User: Which surface does this minibinder cover on its target, a xylose isomerase-like TIM barrel domain-containing protein from a Verrucomicrobiota bacterium?

Target: MLDEIAAPHVGYWHDMGHIQIKENLGFLDHAEWLRTIAHRTIGCHMQDVNWPGQDHQPPFLGDMKLEPLTRLLPENCQIVWELSPRLSSEEVIQSRGIWKERFGE

Starting binder: SFKRLSPSSRRRVLEFLTDFVKNNPKFDDTFIDILELFAEVVAEQKGEEGVEEIARELFDLLAEVDRRYEANAKNPNDQRNALRLRYFMKQLA

Backbone model:
């Protein structure tokens, strides 16, 4: 995280899960971080997290308030899903259905 | 830079890291990143009430993690992580 921020001229890739774990543990405010770094953000590794640190959960099926955080991403941000290979097809399909309903994709 | 934790958050982080070490034979980059961040926070809050006890517990955890890396480190990345951990152990001592 610090290495990516300290490297000028390199776009920032936001890891939704890793930053949420840091928020859950008390290190930072996730929304404030996203607003602060937005001007350098070019991509996002999308995932959900079960409290406090079980990451790689399908979006909307974990404990995060994912929609308001996702709406803080810049307009041109690339989103790549980071899912556990242990997820069932049913979970992935449910997750993508909710995503399409909330964001129209 | 936000480098402060409440007493309850410091305890929560220590419990999270301790449980991770107990339950995982290998450590990933997320775990190492959180461990290093916590070591920095503990160093920054040196002298605050209760932080000396947290620092001693964290040192003991780092020593266990370092021992696992040294015993099993077969590649340059594991060896580099062990050196980073030893740096933080010195800062806590």
């Amino acid at each position: 995280m610090l290495d990516e921020i300290a490297a000028p001229h390199v776009g920032y890739w936001h890891d939704m899960g890793h930053i949420q774990i840091k928020e859950n543990l008390g290190f930072l405010d996730h929304a404030e971080w996203l607003r602060t770094i937005a001007h350098r953000t070019i991509g996002c590794h999308m995932q959900d997290v079960n409290w406090p640190g079980q990451d790689h959960q399908p979006p909307f099926l974990g404990d995060m308030k994912l929609e308001p955080l996702t709406r803080l991403l810049p307009e041109n941000c690339q989103i790549v899903w980071e899912l556990s290979p242990r997820l069932s097809s049913e979970e992935v399909i449910q997750s993508r259905g909710i995503w399409k309903e909330r964001f129209g994709e | 830079s936000f480098k402060r934790l409440s007493p309850s958050s410091r305890r929560r982080v220590l419990e999270f890291l301790t449980d991770f070490v107990k339950n995982n034979p290998k450590f990933d980059d997320t775990f190492i990143d959180i461990l290093e961040l916590f070591a920095e926070v503990v160093a920054e809050q040196k002298g605050e009430e209760g932080v000396e006890e947290i620092a001693r517990e964290l040192f003991d955890l780092l020593a266990e993690v370092d021992r696992r890396y040294e015993a099993n480190a077969k590649n340059p990345n594991d060896q580099r992580n062990a050196l980073r951990l030893r740096y933080f152990m010195k800062q806590l001592a």

Expert: It covers the target's helical His18, Lys22 and Leu25, the adjoining loop of Gly26, Phe27 and Leu28, and a second loop from Trp51 to Gly53. The 93-residue binder uses its opening loop and first two helices. All structures and binding effects here are computed, not measured. Each variant is compared with its parent, the best design so far.

User: What does F2Y/L37F do to the binder?

Expert: Binder Phe2 rests against target Phe27 and Leu28, and Leu37 in helix 2 also meets Phe27. The variant is predicted to bind far worse, with no reliable pose. An added hydroxyl or a bulkier ring may disturb the fit around Phe27.

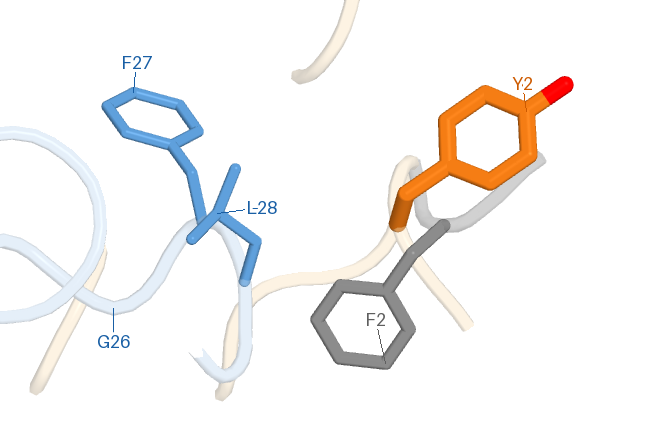
F2Y is overlaid on the parent's pose near target Gly26, Phe27 and Leu28, with the old side chain gray, the new orange and the target's residues blue. In every panel, a dashed line is a polar contact in that particular model; only those that persist from model to model count as bonds in the text.

User: And V13Q/V41M?

Expert: Val13 in binder helix 1 touches target Leu25 and Phe27, while Val41 in helix 2 touches Phe27. The pair is computed to be strongly unfavorable. No convincing complex emerges, perhaps because polar glutamine suits this greasy patch poorly or methionine needs more room.

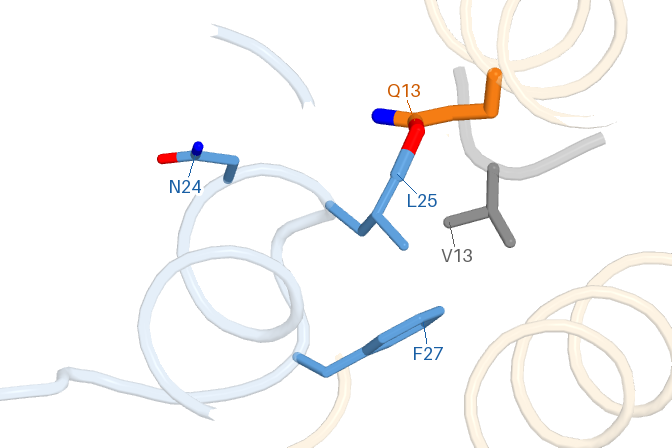
V13Q is shown with target Asn24, Leu25 and Phe27.

User: What about F16Y/K74T?

Expert: Phe16 in helix 1 lies against target Leu25 and Gly53, and the binder's loop residue Lys74 has no lasting target contact. These mutations are predicted to impair binding. The pose is uncertain, so contacts cannot explain why.

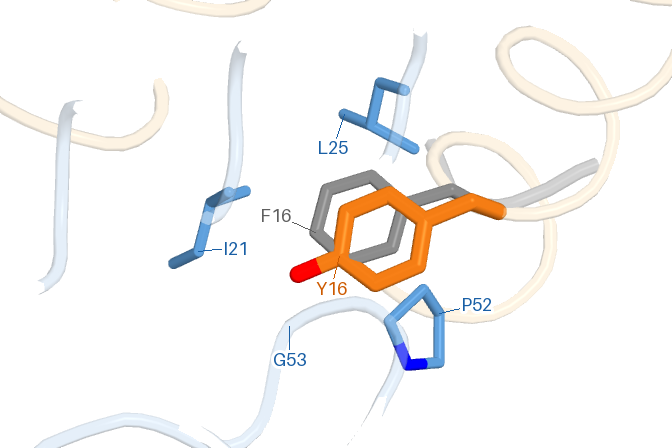
F16Y is overlaid on the parent's pose near target Ile21, Leu25, Pro52 and Gly53.

User: How does K3L/L5F fare?

Expert: In the binder's opening loop, Lys3 has no steady partner and Leu5 covers target Gly26 and Phe27. This variant is predicted to bind better and becomes the parent. Leu3 now reaches Phe27 and Phe5 keeps both contacts, although binder Phe2 loses target Leu28. More nonpolar surface around Phe27 probably helps, but neither mutation can be credited alone.

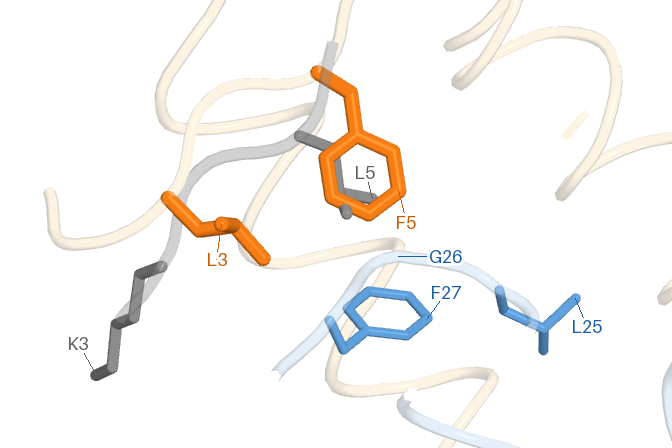
K3L/L5F is shown with target Leu25, Gly26 and Phe27.

User: What happens with L3F?

Expert: Binder Leu3 leans on target Phe27. The mutation is computed to be unfavorable, so leucine stays. The ring touches both Phe27 and target Leu28, so the contacts do not explain the loss: touching more residues need not mean fitting better.

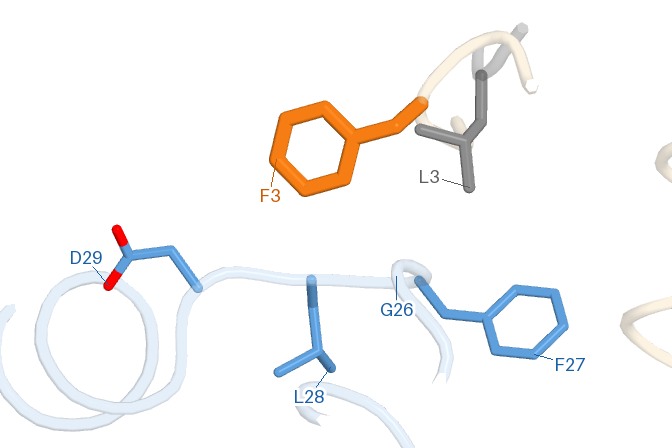
L3F appears beside target Gly26, Phe27, Leu28 and Asp29.

User: And L3A/I34L?

Expert: Leu3 meets target Phe27, and Ile34 in binder helix 2 sits against target Lys22 and Leu25. The pair is predicted to impair binding severely, leaving no dependable pose. Alanine may be too short to reach, and leucine's different branching may fit poorly.

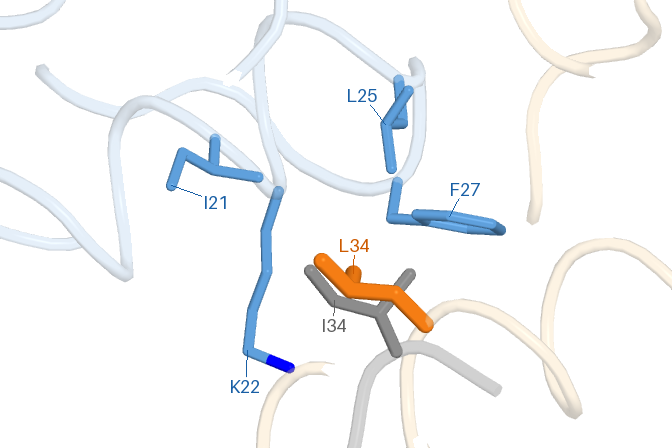
I34L is shown with target Ile21, Lys22, Leu25 and Phe27.

User: What comes of F5L/F16G/V41E?

Expert: Binder Phe5 covers target Gly26 and Phe27, Phe16 spans target Leu25, Pro52 and Gly53, and Val41 only grazes Phe27. The variant is predicted to bind much worse and cannot be placed reliably. Two rings disappear, glycine may loosen helix 1, and glutamate brings charge near a nonpolar patch; any of these could contribute.

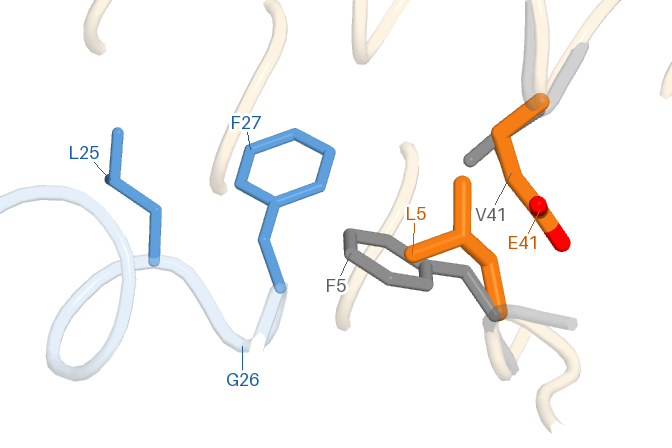
F5L/V41E is overlaid on the parent's pose near target Leu25, Gly26 and Phe27.

User: How about V13I/F16L/F38H?

Expert: Val13 touches target Leu25 and Phe27, Phe16 bridges Leu25 and the target's second loop, and Phe38 in binder helix 2 meets Phe27. The combination is computed to be highly unfavorable, with no trustworthy pose. Reshaped side chains and a more polar histidine plausibly spoil the hydrophobic fit.

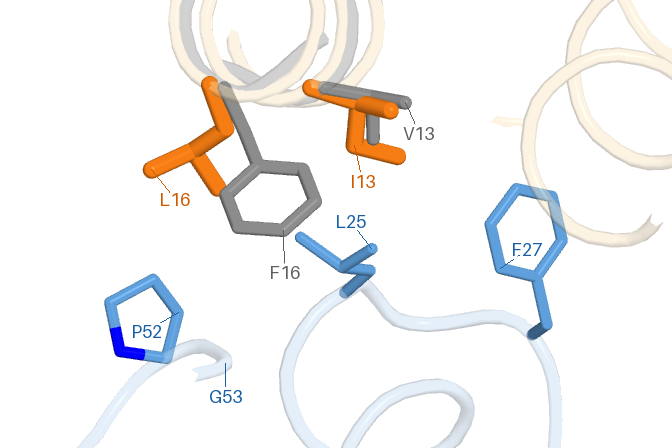
V13I/F16L is overlaid on the parent's pose near target Leu25, Phe27, Pro52 and Gly53.

User: And F5R/F16I?

Expert: Binder Phe5 lies on target Gly26 and Phe27, and Phe16 on target Leu25, Pro52 and Gly53. Replacing both is predicted to impair binding greatly, and the pose is unresolved. Flat rings may lie over exposed glycine backbone better than charged or branched side chains do.

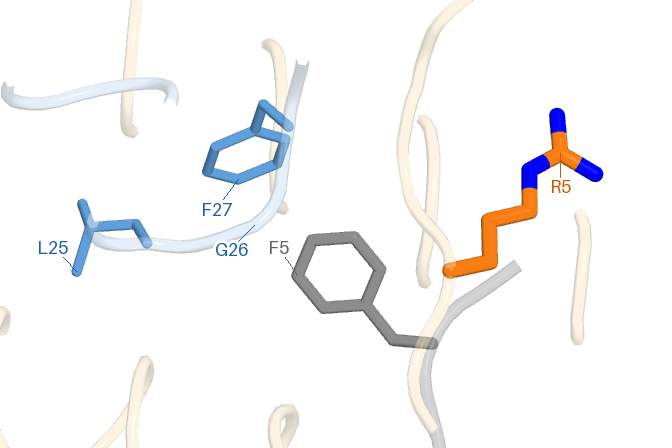
F5R is overlaid on the parent's pose near target Leu25, Gly26 and Phe27.

User: What does T30N do?

Expert: Thr30 in binder helix 2 touches and hydrogen-bonds to target His18. The mutation is predicted to improve binding and is carried forward. Asn30 still touches His18 but hydrogen-bonds to target Lys22 instead. Its longer amide side chain probably offers the lysine a well-placed oxygen.

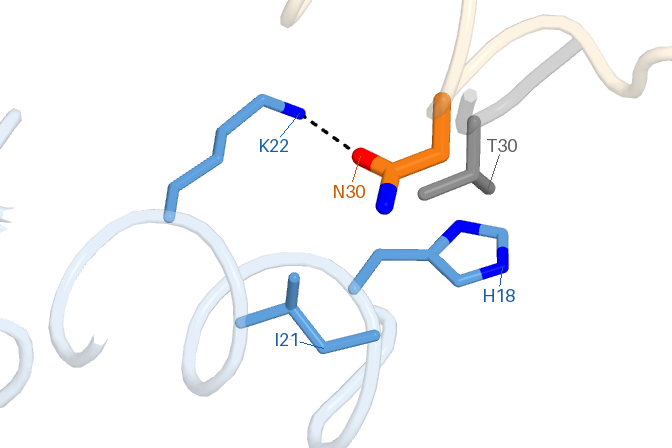
T30N appears beside target His18, Ile21 and Lys22.

User: What about L3R/R12F/F16Y?

Expert: Leu3 contacts target Phe27, Arg12 in binder helix 1 brushes target Trp51, and Phe16 covers target Leu25, Pro52 and Gly53. The trio is computed to be favorable, giving a new parent. Arg3 hydrogen-bonds to the target's Gly26 backbone, Phe12 nestles against Leu25, Trp51 and Pro52, and Tyr16 keeps the old ring's contacts. The new aromatic packing and hydrogen bond may explain the gain. F16Y also appears in the unfavorable pair with K74T, so its own effect is unclear.

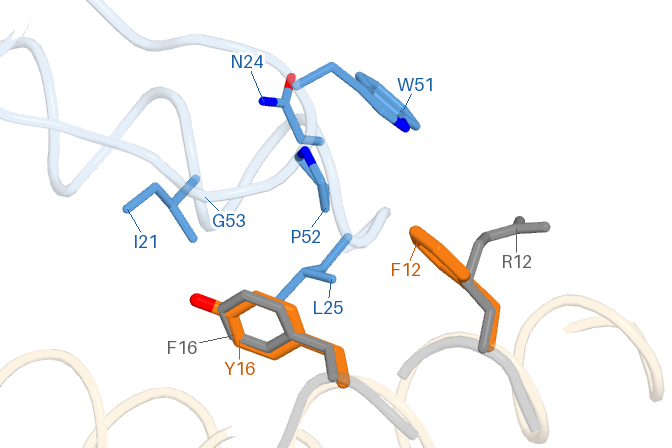
R12F/F16Y is shown with target Ile21, Asn24, Leu25, Trp51, Pro52 and Gly53.

User: And L37M?

Expert: Binder Leu37 lies against target Lys22 and Phe27. Predicted binding is essentially unchanged, and the parent keeps leucine. Methionine makes the same contacts, probably because it is nonpolar and similar in size.

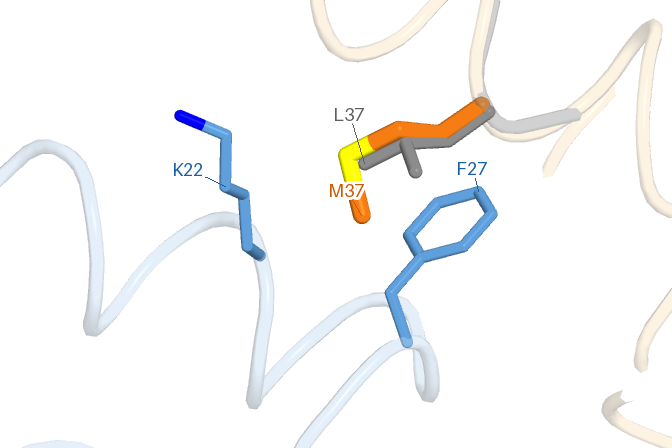
L37M appears beside target Lys22 and Phe27.

User: How does F5L/N30D/L37Y fare?

Expert: Phe5 covers target Gly26 and Phe27, Asn30 engages target His18 and Lys22, and Leu37 touches Lys22 and Phe27. This variant is predicted to bind far worse, without a credible pose. Aspartate could in principle pair with the lysine, so the lost ring or bulky tyrosine seems a likelier cause, though none is isolated.

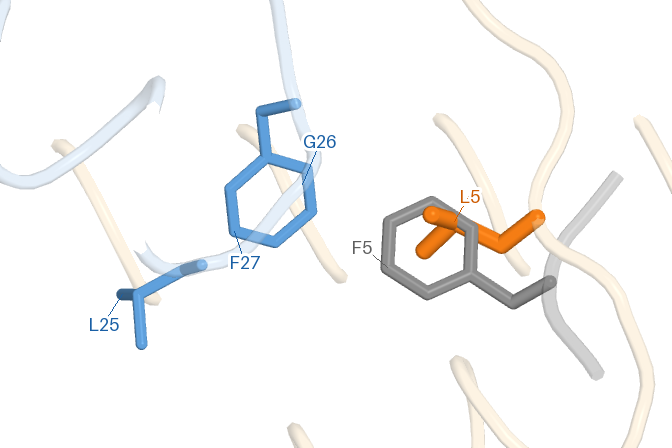
F5L is shown with target Leu25, Gly26 and Phe27.

User: What happens with R3K/F5E/E40D?

Expert: Arg3 bonds to the target's Gly26 backbone, Phe5 rests on Gly26 and Phe27, and Glu40 in binder helix 2 has no regular target contact. The set is computed to be very unfavorable. No clear pose remains, plausibly because glutamate puts a charge where a ring covers nonpolar surface.

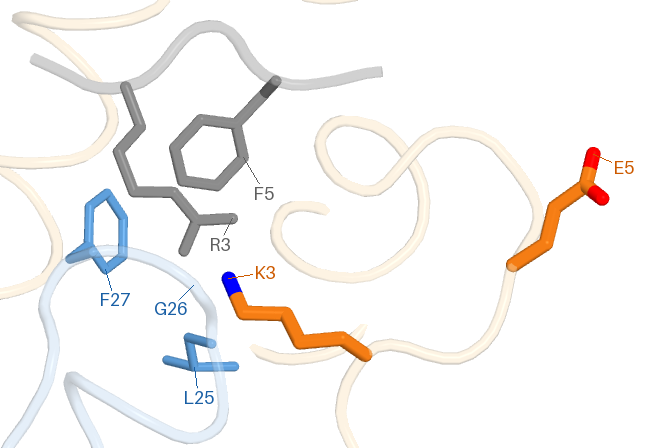
R3K/F5E is overlaid on the parent's pose near target Leu25, Gly26 and Phe27.

User: And I34L/L37K?

Expert: Both binder residues touch target Lys22 and Phe27, and Ile34 also meets target Leu25. The pair is predicted to impair binding sharply, leaving the placement uncertain. The new lysine may repel Lys22. I34L features in a second large loss, though again with another mutation.

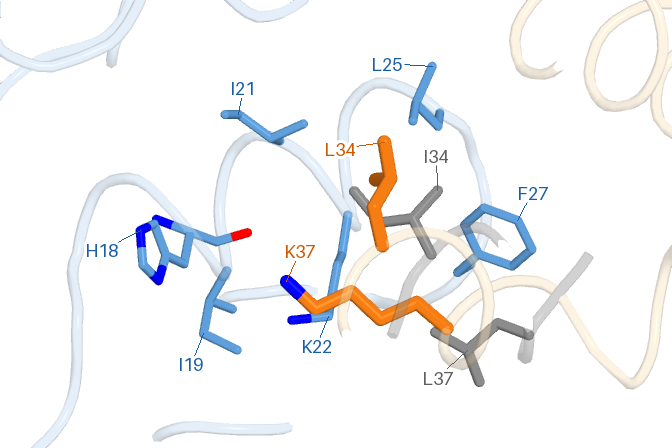
I34L/L37K is overlaid on the parent's pose near target His18, Ile19, Ile21, Lys22, Leu25 and Phe27.

User: What about S9Q/L61I?

Expert: Neither Ser9 in binder helix 1 nor Leu61 in helix 3 touches the target consistently. The variant is predicted to bind better and becomes the parent. Gln9 hydrogen-bonds to the target's Leu25 backbone, while Ile61 stays off the interface. Packing against target Lys22 shifts from binder Ile34 to Asp33. Glutamine's longer reach is the likely benefit, although Ile61 could act indirectly.

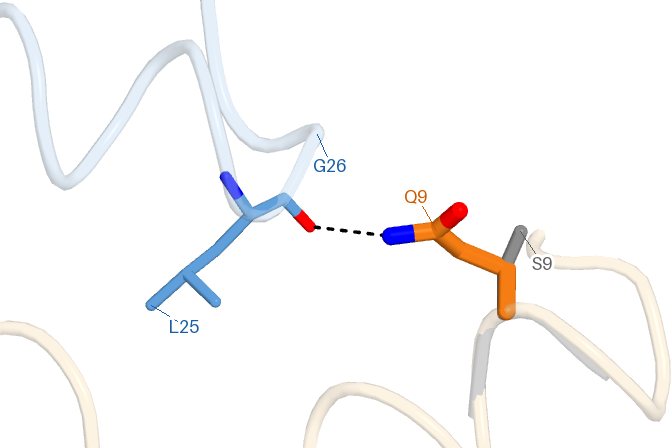
S9Q appears beside target Leu25 and Gly26.

User: What does N30T/F38V do?

Expert: Asn30 touches target His18 and bonds to Lys22, while Phe38 meets target Phe27. The pair is computed to be strongly unfavorable. Thr30 keeps His18 but lacks the hydrogen bond, and Val38 still reaches Phe27. Binder Arg3 gains packing on target Gly26 as Phe5 loses it, and Val13 loses target Leu25 and Phe27. The missing bond and looser hydrophobic packing may both matter.

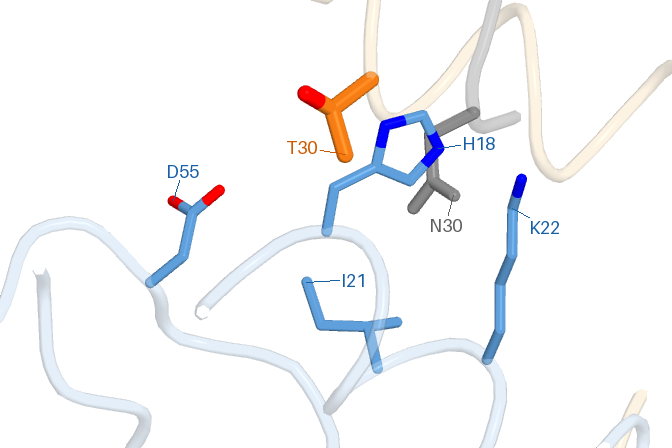
N30T is shown with target His18, Ile21, Lys22 and Asp55.

User: And F5I/Y16A?

Expert: Phe5 covers target Gly26 and Phe27, and Tyr16 covers target Leu25 and Pro52. The variant is predicted to bind much worse. Ile5 merely skims Gly26, and Ala16 hardly reaches Leu25. Binder Phe2 picks up Phe27, but Val13 loses it, and Asp33 loses its packing and salt bridge with target Lys22. Removing the rings seems to unsettle the wider interface.

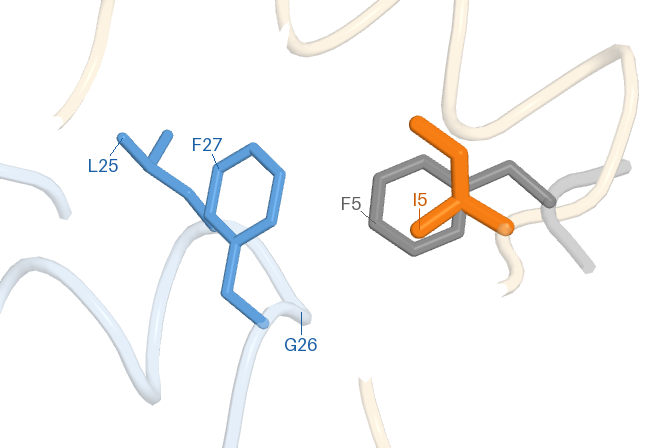
F5I appears beside target Leu25, Gly26 and Phe27.

User: Which design is best overall?

Expert: It is the parent formed by S9Q/L61I, which carries K3R/L5F/S9Q/R12F/F16Y/T30N/L61I relative to the start. It is predicted to bind far better than the starting binder, with a confidently modelled interface.

Final binder: SFRRFSPSQRRFVLEYLTDFVKNNPKFDDNFIDILELFAEVVAEQKGEEGVEEIARELFDILAEVDRRYEANAKNPNDQRNALRLRYFMKQLA

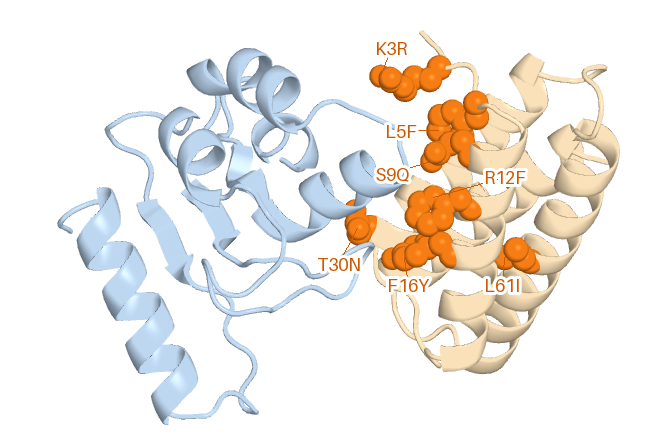
The final complex shows the target in pale blue and the binder in pale orange, with side chains that differ from the start as orange spheres.

User: What does this target want from a binder?

Expert: The predictions favor a close nonpolar fit around target Leu25 and Phe27, supplied by binder Val13, Ile34, Leu37, Phe38 and Val41, with methionine tolerated at 37. They favor aromatic rings at binder position 5, over target Gly26 and Phe27, and at 12 and 16, between Leu25 and the target's Trp51 loop.

Around that core, they favor polar side chains with enough reach: binder Arg3 and Gln9 to the target's backbone, and Asn30 and Asp33 to target Lys22. They disfavor phenylalanine in place of leucine at binder position 3, and variants that remove the rings at 5, 16 or 38, put polar or charged groups in the core, swap Ile34 for leucine, or place a ring at 37. Most of these lessons come from combined mutations, so the overall pattern is firmer than any single position's role.